The binder covers a surface made mostly of loops on a leucine-rich repeat domain-containing protein from Clostridium beijerinckii, where acidic and basic side chains lie among tyrosines and other uncharged residues. All structures and outcomes here come from a predictive model, not from measurement, and real binding may differ.

Target sequence: MECIKAGEFDILKSTSGIVKFNRKVPWGPGITGIPLVIPGKIGDIEIKSIGNSGFYECEYLTDVTIPDSVTSIGNNAFGRCVSLKSIIIPDSVKSIGHDAFYACDHAVFYVKSEKTKQYLITYGISPSRIILNTK

Starting design, an antibody Fv: VH: QVQLQQSGAELVRPGTSVKMSCKAAGYPLTRKFLGWIKQRPGHGLEWIGDIFPGTGYRNYNEKFKVKATLTADTSSVTAYMQLSSLTSEDSAIYYCTRTYMGQFAYWGQGTLVTVSA VL: DIVMTQSPSSLAMSVGQKVTLSCKSSQSLSDDDDDFSNLAWYQQKPGQSPKMLVYFVSERASGVPDRFIGSGSGTDFTLTISSVQAEDLADYFCQQGWDYRRTFGAGTKLELK

A model of the two together, with the target as the first chain:
Amino acid sequence: MECIKAGEFDILKSTSGIVKFNRKVPWGPGITGIPLVIPGKIGDIEIKSIGNSGFYECEYLTDVTIPDSVTSIGNNAFGRCVSLKSIIIPDSVKSIGHDAFYACDHAVFYVKSEKTKQYLITYGISPSRIILNTK
Amino acid sequence: QVQLQQSGAELVRPGTSVKMSCKAAGYPLTRKFLGWIKQRPGHGLEWIGDIFPGTGYRNYNEKFKVKATLTADTSSVTAYMQLSSLTSEDSAIYYCTRTYMGQFAYWGQGTLVTVSA
Amino acid sequence: DIVMTQSPSSLAMSVGQKVTLSCKSSQSLSDDDDDFSNLAWYQQKPGQSPKMLVYFVSERASGVPDRFIGSGSGTDFTLTISSVQAEDLADYFCQQGWDYRRTFGAGTKLELK
């Protein structure tokens, strides 16, 4: 996997468009809350999925924008992201792995369609944590 | 420069409770998982659970869910573990740890608990 | 829970010898597109707290001598000490952080002849 900067995050990208957090960050980072905008494309590679456990235990992550190129979010992808306040889920997401948002108790999910809202409800996200923005 | 300073040894009787402390220095207590590990002589290491003081999130090993209660006081930069209904099986050294990505980067010096009939 | 199995349980070695410690997990600690696993090795000297030697399978912690070499993937992991020193007398534990229910191996005791 190739190491790429995404703002202040080091991420890993596969040739097939899978992204994960680069887990080789220094010992015990005291990182304050940092937003992440995942790019839709890096070089010639379109970003298609968030890898299994991709951002697992990224305790400093506060906000995530998932690009419209992403169709799947892996198992445990944001598990134990305990500081996550907001995540933007595009309509392109067609599958979400189990426990992808485990222990993300404060996260608000922003979606652009009623279909995606209903999908998240069926997946198990409380309606009170889902904000529909049709703009 | 991360330091975890634990409270001193405890000699306690069966059926009582004990509360031990772990004072954090060199990092913001609210920004990291703080874990607890049990070590009995000859029995290796067992993870008890962890706490994220900034949100109050707590998670326990099922074996310890009734036995242990994890709390934190962010104003004093101190985490606590209370063990209830003590038995001889609870005699052990208990470590607090700072967890990073599921791995225990820093360890306190340990608190010895001896449950004496 | 993920069971971590270490071997040997104890080992006696002379200074300067190469030592290889084994740790096996009951299930894979990685996925198909990533060699990183949340597997760590700890050293515990007599009367001391554990100290992390290696994290993410092969990354040495700060201040750890380069004679400590972690490797492995999937379910099979090793810690190699390329040339054992007298100060390496200790217990060595592996630990998985793949699942939130962290588990440790039973340990390997390294003794000097």
């Amino acid at each position: 996997m190739e190491c790429i900067k995404a703002g202040e995050f080091d991420i890993l990208k596969s040739t097939s468009g899978i992204v994960k957090f680069n887990r080789k960050v220094p010992w015990g980072p005291g990182i304050t809350g940092i937003p992440l905008v995942i790019p839709g494309k890096i070089g010639d590679i379109e970003i298609k999925s968030i890898g299994n456990s991709g951002f697992y235990e990224c305790e400093y992550l506060t906000d995530v924008t998932i690009p419209d190129s992403v169709t799947s979010i892996g198992n445990n992808a944001f598990g134990r992201c305990v500081s996550l306040k907001s995540i933007i889920i595009p309509d392109s997401v067609k599958s979400i792995g189990h426990d992808a948002f485990y222990a993300c108790d404060h996260a608000v999910f922003y979606v652009k369609s009623e279909k995606t809202k209903q999908y998240l409800i069926t997946y198990g996200i409380s309606p009170s944590r889902i904000i529909l923005n049709t703009k | 420069q991360v330091q975890l300073q634990q409270s001193g040894a405890e000699l306690v009787r069966p059926g009582t409770s004990v509360k031990m402390s772990c004072k954090a220095a060199g990092y913001p207590l609210t920004r990291k998982f703080l874990g607890w590990i049990k070590q009995r002589p000859g029995h290796g290491l067992e993870w008890i659970g962890d706490i994220f003081p900034g949100t109050g999130y707590r998670n326990y090993n099922e074996k310890f869910k009734v036995k242990a209660t994890l709390t934190a006081d962010t104003s004093s930069v101190t985490a606590y573990m209370q063990l209830s209904s003590l038995t001889s099986e609870d005699s052990a050294i208990y470590y607090c740890t700072r967890t990073y990505m599921g791995q225990f980067a820093y360890w306190g010096q340990g608190t010895l608990v001896t449950v004496s009939a | 829970d993920i069971v971590m199995t270490q071997s040997p349980s104890s080992l006696a070695m002379s200074v300067g010898q190469k030592v290889t410690l084994s740790c096996k997990s009951s299930q894979s600690l990685s996925d198909d597109d990533d060699d990183f696993s949340n597997l760590a090795w700890y050293q515990q000297k007599p009367g001391q707290s554990p100290k992390m030697l290696v994290y993410f399978v092969s990354e040495r912690a700060s201040g750890v001598p380069d004679r400590f070499i972690g490797s492995g993937s999937g379910t099979d992991f090793t810690l190699t000490i390329s040339s054992v020193q007298a100060e390496d007398l200790a217990d060595y534990f592996c630990q998985q952080g793949w699942d939130y229910r962290r588990t440790f191996g039973a340990g390997t005791k390294l003794e000097l002849k």

Residues are numbered sequentially along each chain, not by an antibody scheme, and binder residues are marked heavy or light. Each variant is made from and compared with the incumbent, the best design so far, which is initially the starting design.

Heavy K32R/D50T changes two charged residues: heavy K32 in CDR-H1 forms a salt bridge with target E59, and heavy D50 in CDR-H2 forms one with target R80. Predicted binding is greatly reduced, and the variant cannot be placed reliably on the target. Arginine keeps the positive charge while threonine gives up the negative one, so losing the pairing with target R80 is the likelier cause, although the mutations are not tested apart.

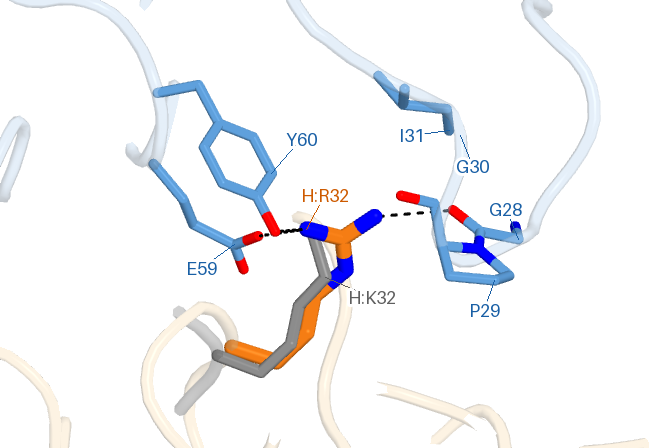
Heavy K32R near target E59 and Y60, with the old side chain in gray, the new one in orange and target residues in blue. Here and below, any dashes link polar atoms that lie close in one sampled model; the description keeps to bonds found in a majority of the models.

In heavy N59I with light D99A, both original residues lie at the fringe of the interface. Heavy N59 grazes target R80 and Y102, and light D99 in CDR-L3 grazes target Y56. The modelled interface deteriorates sharply, leaving no dependable binding mode. Such faint contacts do not explain the loss, though these polar side chains may help shape their loops.

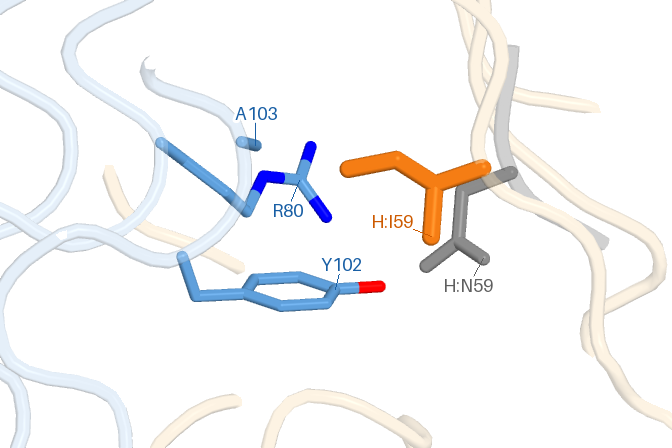
Heavy N59I with target R80, Y102 and A103.

Heavy R31I/Y100L puts aliphatic side chains in CDR-H1 and CDR-H3. Heavy R31 rests against target T32, while heavy Y100 just reaches target R23, V25 and P26. This variant is a poorer predicted binder, with an uncertain placement. Both replacements are shorter and cannot hydrogen-bond through their side chains, which may suit this partly polar edge badly.

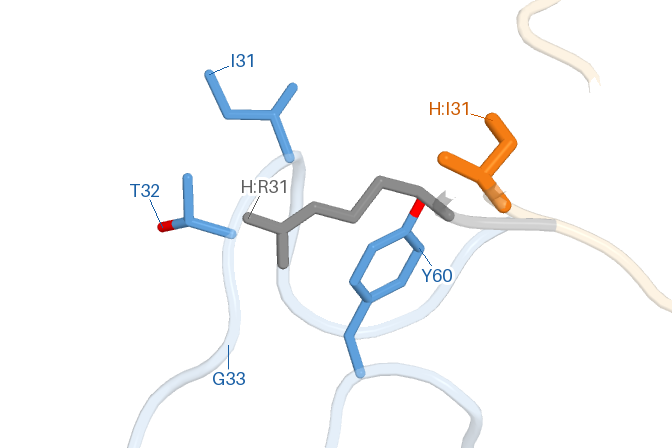
Heavy R31I beside target I31, T32, G33 and Y60.

Heavy N59V comes with light Y55L/E59D. Heavy N59 has its faint contacts with target R80 and Y102, light Y55 is a framework residue with no lasting target contact, and light E59 in CDR-L2 forms a salt bridge with target K24. The calculation disfavors the combination and settles on no clear complex. Aspartate may be too short to reach the lysine, or the other mutations may disturb the support for the loops.

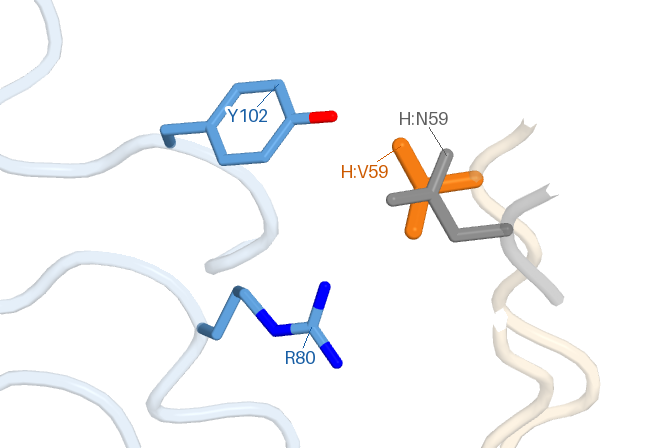
Heavy N59V near target R80 and Y102.

Heavy F52I/T55V with light D34W touches both ends of the site. In CDR-H2, heavy F52 lies against target E59 and V82, and heavy T55 against target H106. In CDR-L1, light D34 contacts target K20 and forms a salt bridge with it. The variant underperforms badly in silico, and its position on the target is unresolved. Losing the flat ring over target V82 or crowding target K20 with an indole could each be responsible.

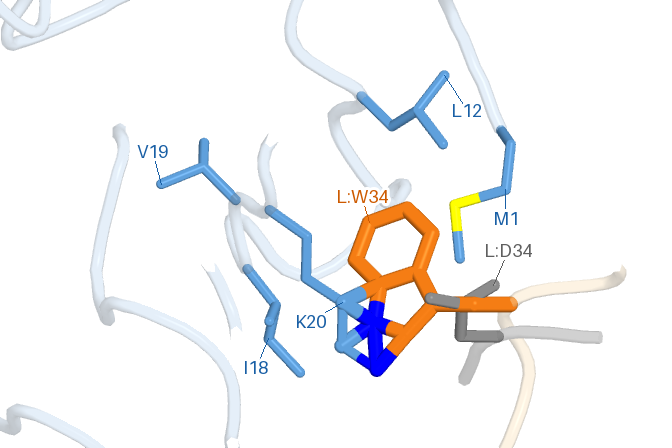
Light D34W among target M1, L12, I18, V19 and K20.

Heavy D50R/Y106E reverses the charge that pairs with target R80 and replaces a CDR-H3 tyrosine that has no persistent target contact. It is a far poorer predicted binder, with no trustworthy docked structure. An arginine facing target R80 would be expected to turn attraction into repulsion, though the new glutamate may also unsettle the base of CDR-H3.

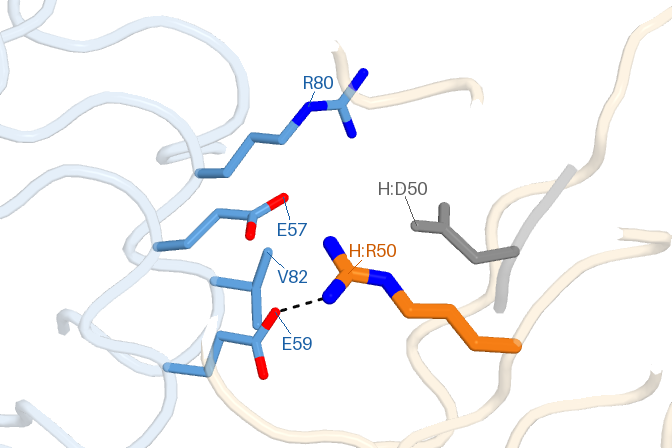
Heavy D50R with target E57, E59, R80 and V82.

Heavy D50W/N59W/R98T introduces two tryptophans into CDR-H2 and shortens a residue at the start of CDR-H3. Heavy D50 is the partner of target R80, heavy N59 skims target R80 and Y102, and heavy R98 makes no steady contact with the target. Predicted binding is much reduced, and no convincing complex emerges. The indoles may crowd target R80 while removing its countercharge. Loss of the acid is common to all three replacements of heavy D50, whether small, basic or aromatic.

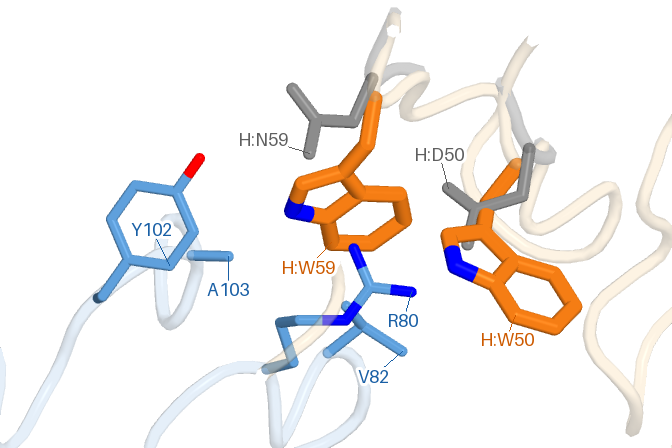
Heavy N59W/D50W laid onto the incumbent's pose, with target R80, V82, Y102 and A103.

Heavy F52W enlarges the ring that lies on target E59 and V82, and the accompanying light A61L alters a CDR-L2 residue that does not engage the target. The pair is disfavored by the calculation, and its binding mode is in doubt. The space may fit phenylalanine more closely than tryptophan, but an indirect effect of the leucine cannot be excluded.

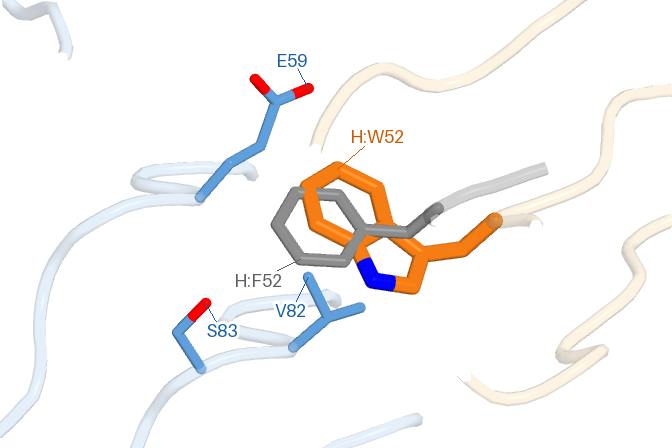
Heavy F52W beside target E59, V82 and S83.

Light D34N/R102K makes two conservative changes. Light D34 pairs with target K20, and light R102 in CDR-L3 forms a salt bridge with target E57 while sitting near the like charge of target R80. Predicted binding is essentially unchanged, so the incumbent stays. The asparagine has no stable target contact, whereas the lysine keeps both the salt bridge and the unfavorable neighbor. This suggests that the bridge from light D34 is dispensable and that either basic residue can serve target E57.

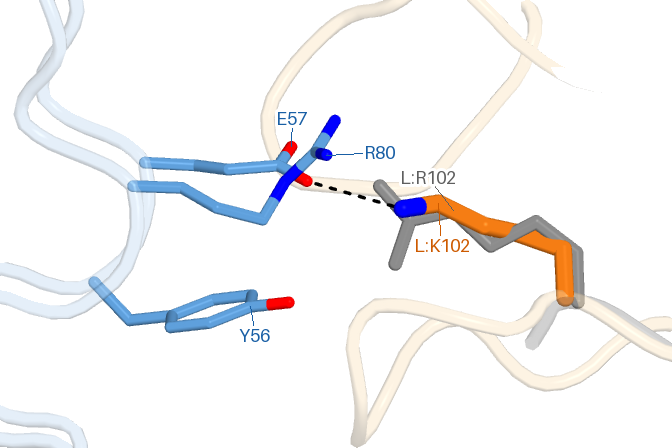
Light R102K with target Y56, E57 and R80.

Heavy P28D with light Y100H replaces a CDR-H1 proline that has no regular target contact and a CDR-L3 tyrosine that leans on target R80. The modelled interface improves, and this variant becomes the incumbent. The histidine hydrogen-bonds to target Y56, N76 and D99 and lies against target Y56 and Y102, while heavy D28 still has no steady partner. Elsewhere, target E57 gains contact with heavy F33 and a backbone hydrogen bond from heavy M101, but also comes near the like charge of heavy D50. Heavy Y57 loses its hydrogen bond to target Y102. A compact ring that can donate and accept hydrogen bonds plausibly suits this polar patch, though the aspartate may share in the gain.

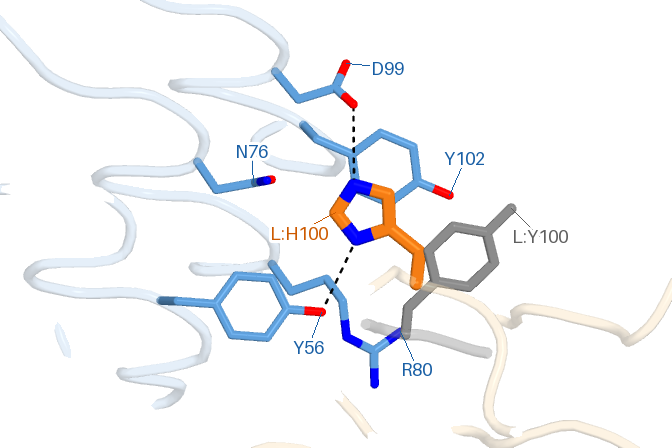
Light Y100H among target Y56, N76, R80, D99 and Y102.

Next comes heavy T55V with light W98F. In the incumbent, heavy T55 only brushes target V82 and H106, and light W98 in CDR-L3 brushes target S53. The variant outperforms in silico, and both mutations are carried forward. The valine nestles against target V82 and H106, and the phenylalanine lightly touches target Y56. Heavy F33 gains a backbone hydrogen bond to target E59, heavy Y57 a hydrogen bond to target R80, and heavy R98 a salt bridge with target E59, while light F36 loses contact with target K24. Exchanging a hydroxyl for a methyl probably suits the nonpolar spot at target V82, although its effect is not isolated. The earlier loss with heavy T55V may therefore reflect its companion mutations or the different background.

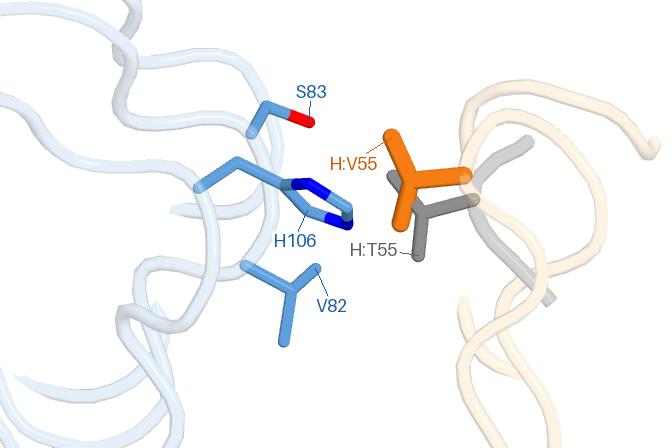
Heavy T55V with target V82, S83 and H106.

Heavy R31H is combined with light D31W/F36E. By now heavy R31 only skims target T32 and E59. In CDR-L1, light D31 contacts target N52 and N75, hydrogen-bonding to the latter, and light F36 lies against target L12, K20 and R23. The result is a better predicted binder and the new incumbent. The histidine settles on target T32 and Y60. The tryptophan spreads over target N52, N75 and N76 and hydrogen-bonds to target S53, and the glutamate lies along target R23 and forms a salt bridge with it. Hydrogen bonds from light N38 to target R23 and from light H100 to target Y56 are lost, as is the packing of heavy M101 against target E57. Broader ring contacts and the new charge pair likely outweigh these losses, but no single mutation can be credited.

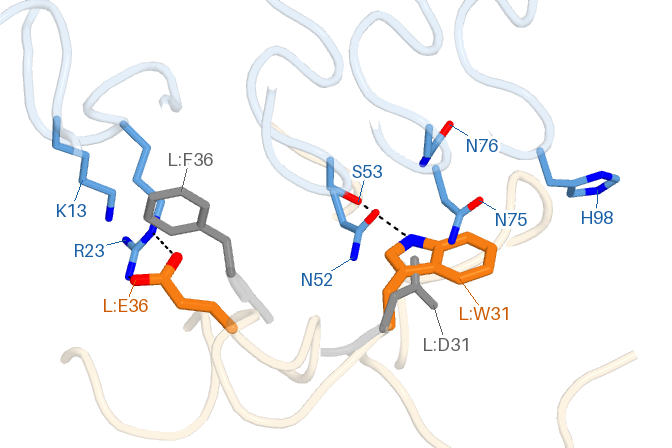
Light D31W/F36E with target residues including R23, N52, S53, N75 and N76.

Heavy F33A/F52G removes two aromatic rings. Heavy F33 in CDR-H1 contacts target E57, E59, R80 and V82 and makes a backbone hydrogen bond to target E59, and heavy F52 covers target E59 and V82. The modelled interface deteriorates severely, and the variant finds no reliable position. Alanine and glycine probably leave a gap where the rings enclosed target V82 and the nonpolar stems of its charged neighbors.

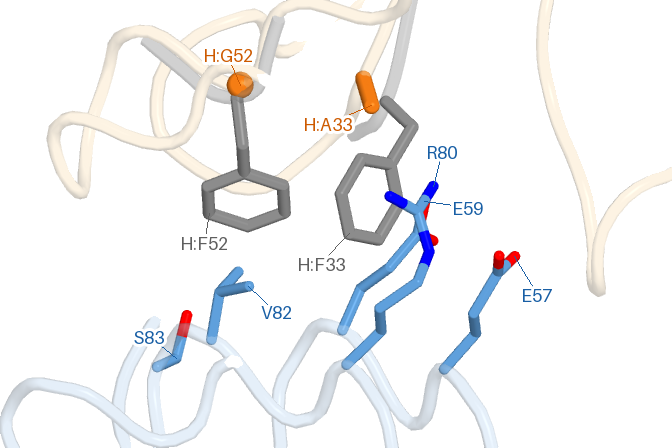
Heavy F33A/F52G laid onto the incumbent's pose, with target E57, E59, R80, V82 and S83.

Heavy F104P with light N38K changes residues in CDR-H3 and CDR-L1, neither of which holds a steady target contact in the incumbent. Predicted binding stays about the same, and the mutations are not kept. The proline remains out of contact, and the lysine just reaches target S53. Heavy M101 gains contact with target Y56, light D34 a backbone hydrogen bond to target K20, and light D35 a hydrogen bond to target S53. However, light D35 loses its salt bridge with target K20 and light R102 its hydrogen bond to target Y56, so the changes appear to cancel.

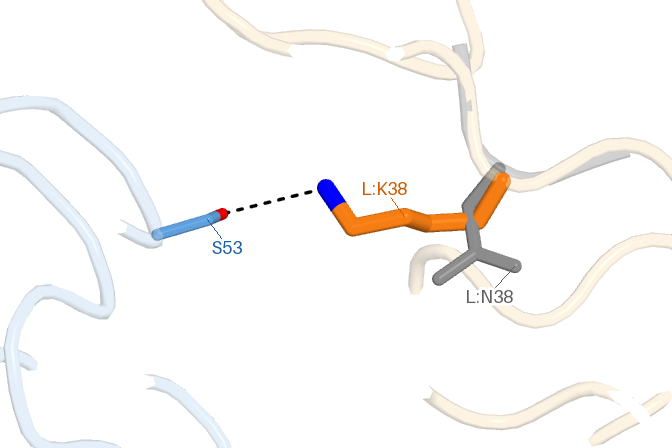
Light N38K near target S53.

The best design overall carries heavy P28D/R31H/T55V and light D31W/F36E/W98F/Y100H. It is a far better predicted binder than the start, with a confidently modelled interface in which heavy D28 now hydrogen-bonds to target Y60.

Final sequence: VH: QVQLQQSGAELVRPGTSVKMSCKAAGYDLTHKFLGWIKQRPGHGLEWIGDIFPGVGYRNYNEKFKVKATLTADTSSVTAYMQLSSLTSEDSAIYYCTRTYMGQFAYWGQGTLVTVSA VL: DIVMTQSPSSLAMSVGQKVTLSCKSSQSLSWDDDDESNLAWYQQKPGQSPKMLVYFVSERASGVPDRFIGSGSGTDFTLTISSVQAEDLADYFCQQGFDHRRTFGAGTKLELK

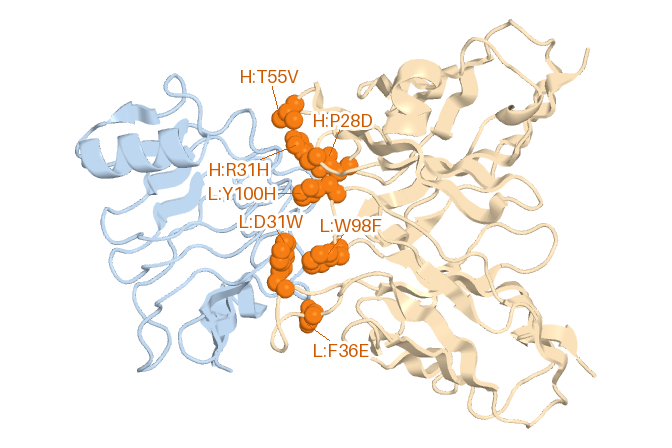
The whole final complex, with the target in pale blue, the binder in pale orange and the side chains that differ from the start as orange spheres.

The predictions favor a binder anchored on target E57, E59, R80 and V82. They favor an acid at heavy 50 to pair with target R80, phenylalanines at heavy 33 and 52 around target V82, and valine at heavy 55 against target V82 and H106. Target E57 takes a basic residue at light 102 and backbone hydrogen bonds from heavy M101 and G102, while target E59 pairs with heavy R98.

Around that core, the favored designs put rings capable of hydrogen bonding on polar patches: histidine at light 100 by target D99 and Y102, tryptophan at light 31 over target N52, N75 and N76, and histidine at heavy 31 on target T32 and Y60. Acids at light 35, 36 and 59 meet target K20, R23 and K24, respectively.

The calculation disfavors variants that remove the acid at heavy 50, strip the ring from heavy 33, shrink or enlarge heavy 52, or make heavy 59 hydrophobic. Because every mutation is tested alongside others, these preferences are inferences, best supported where several variants agree.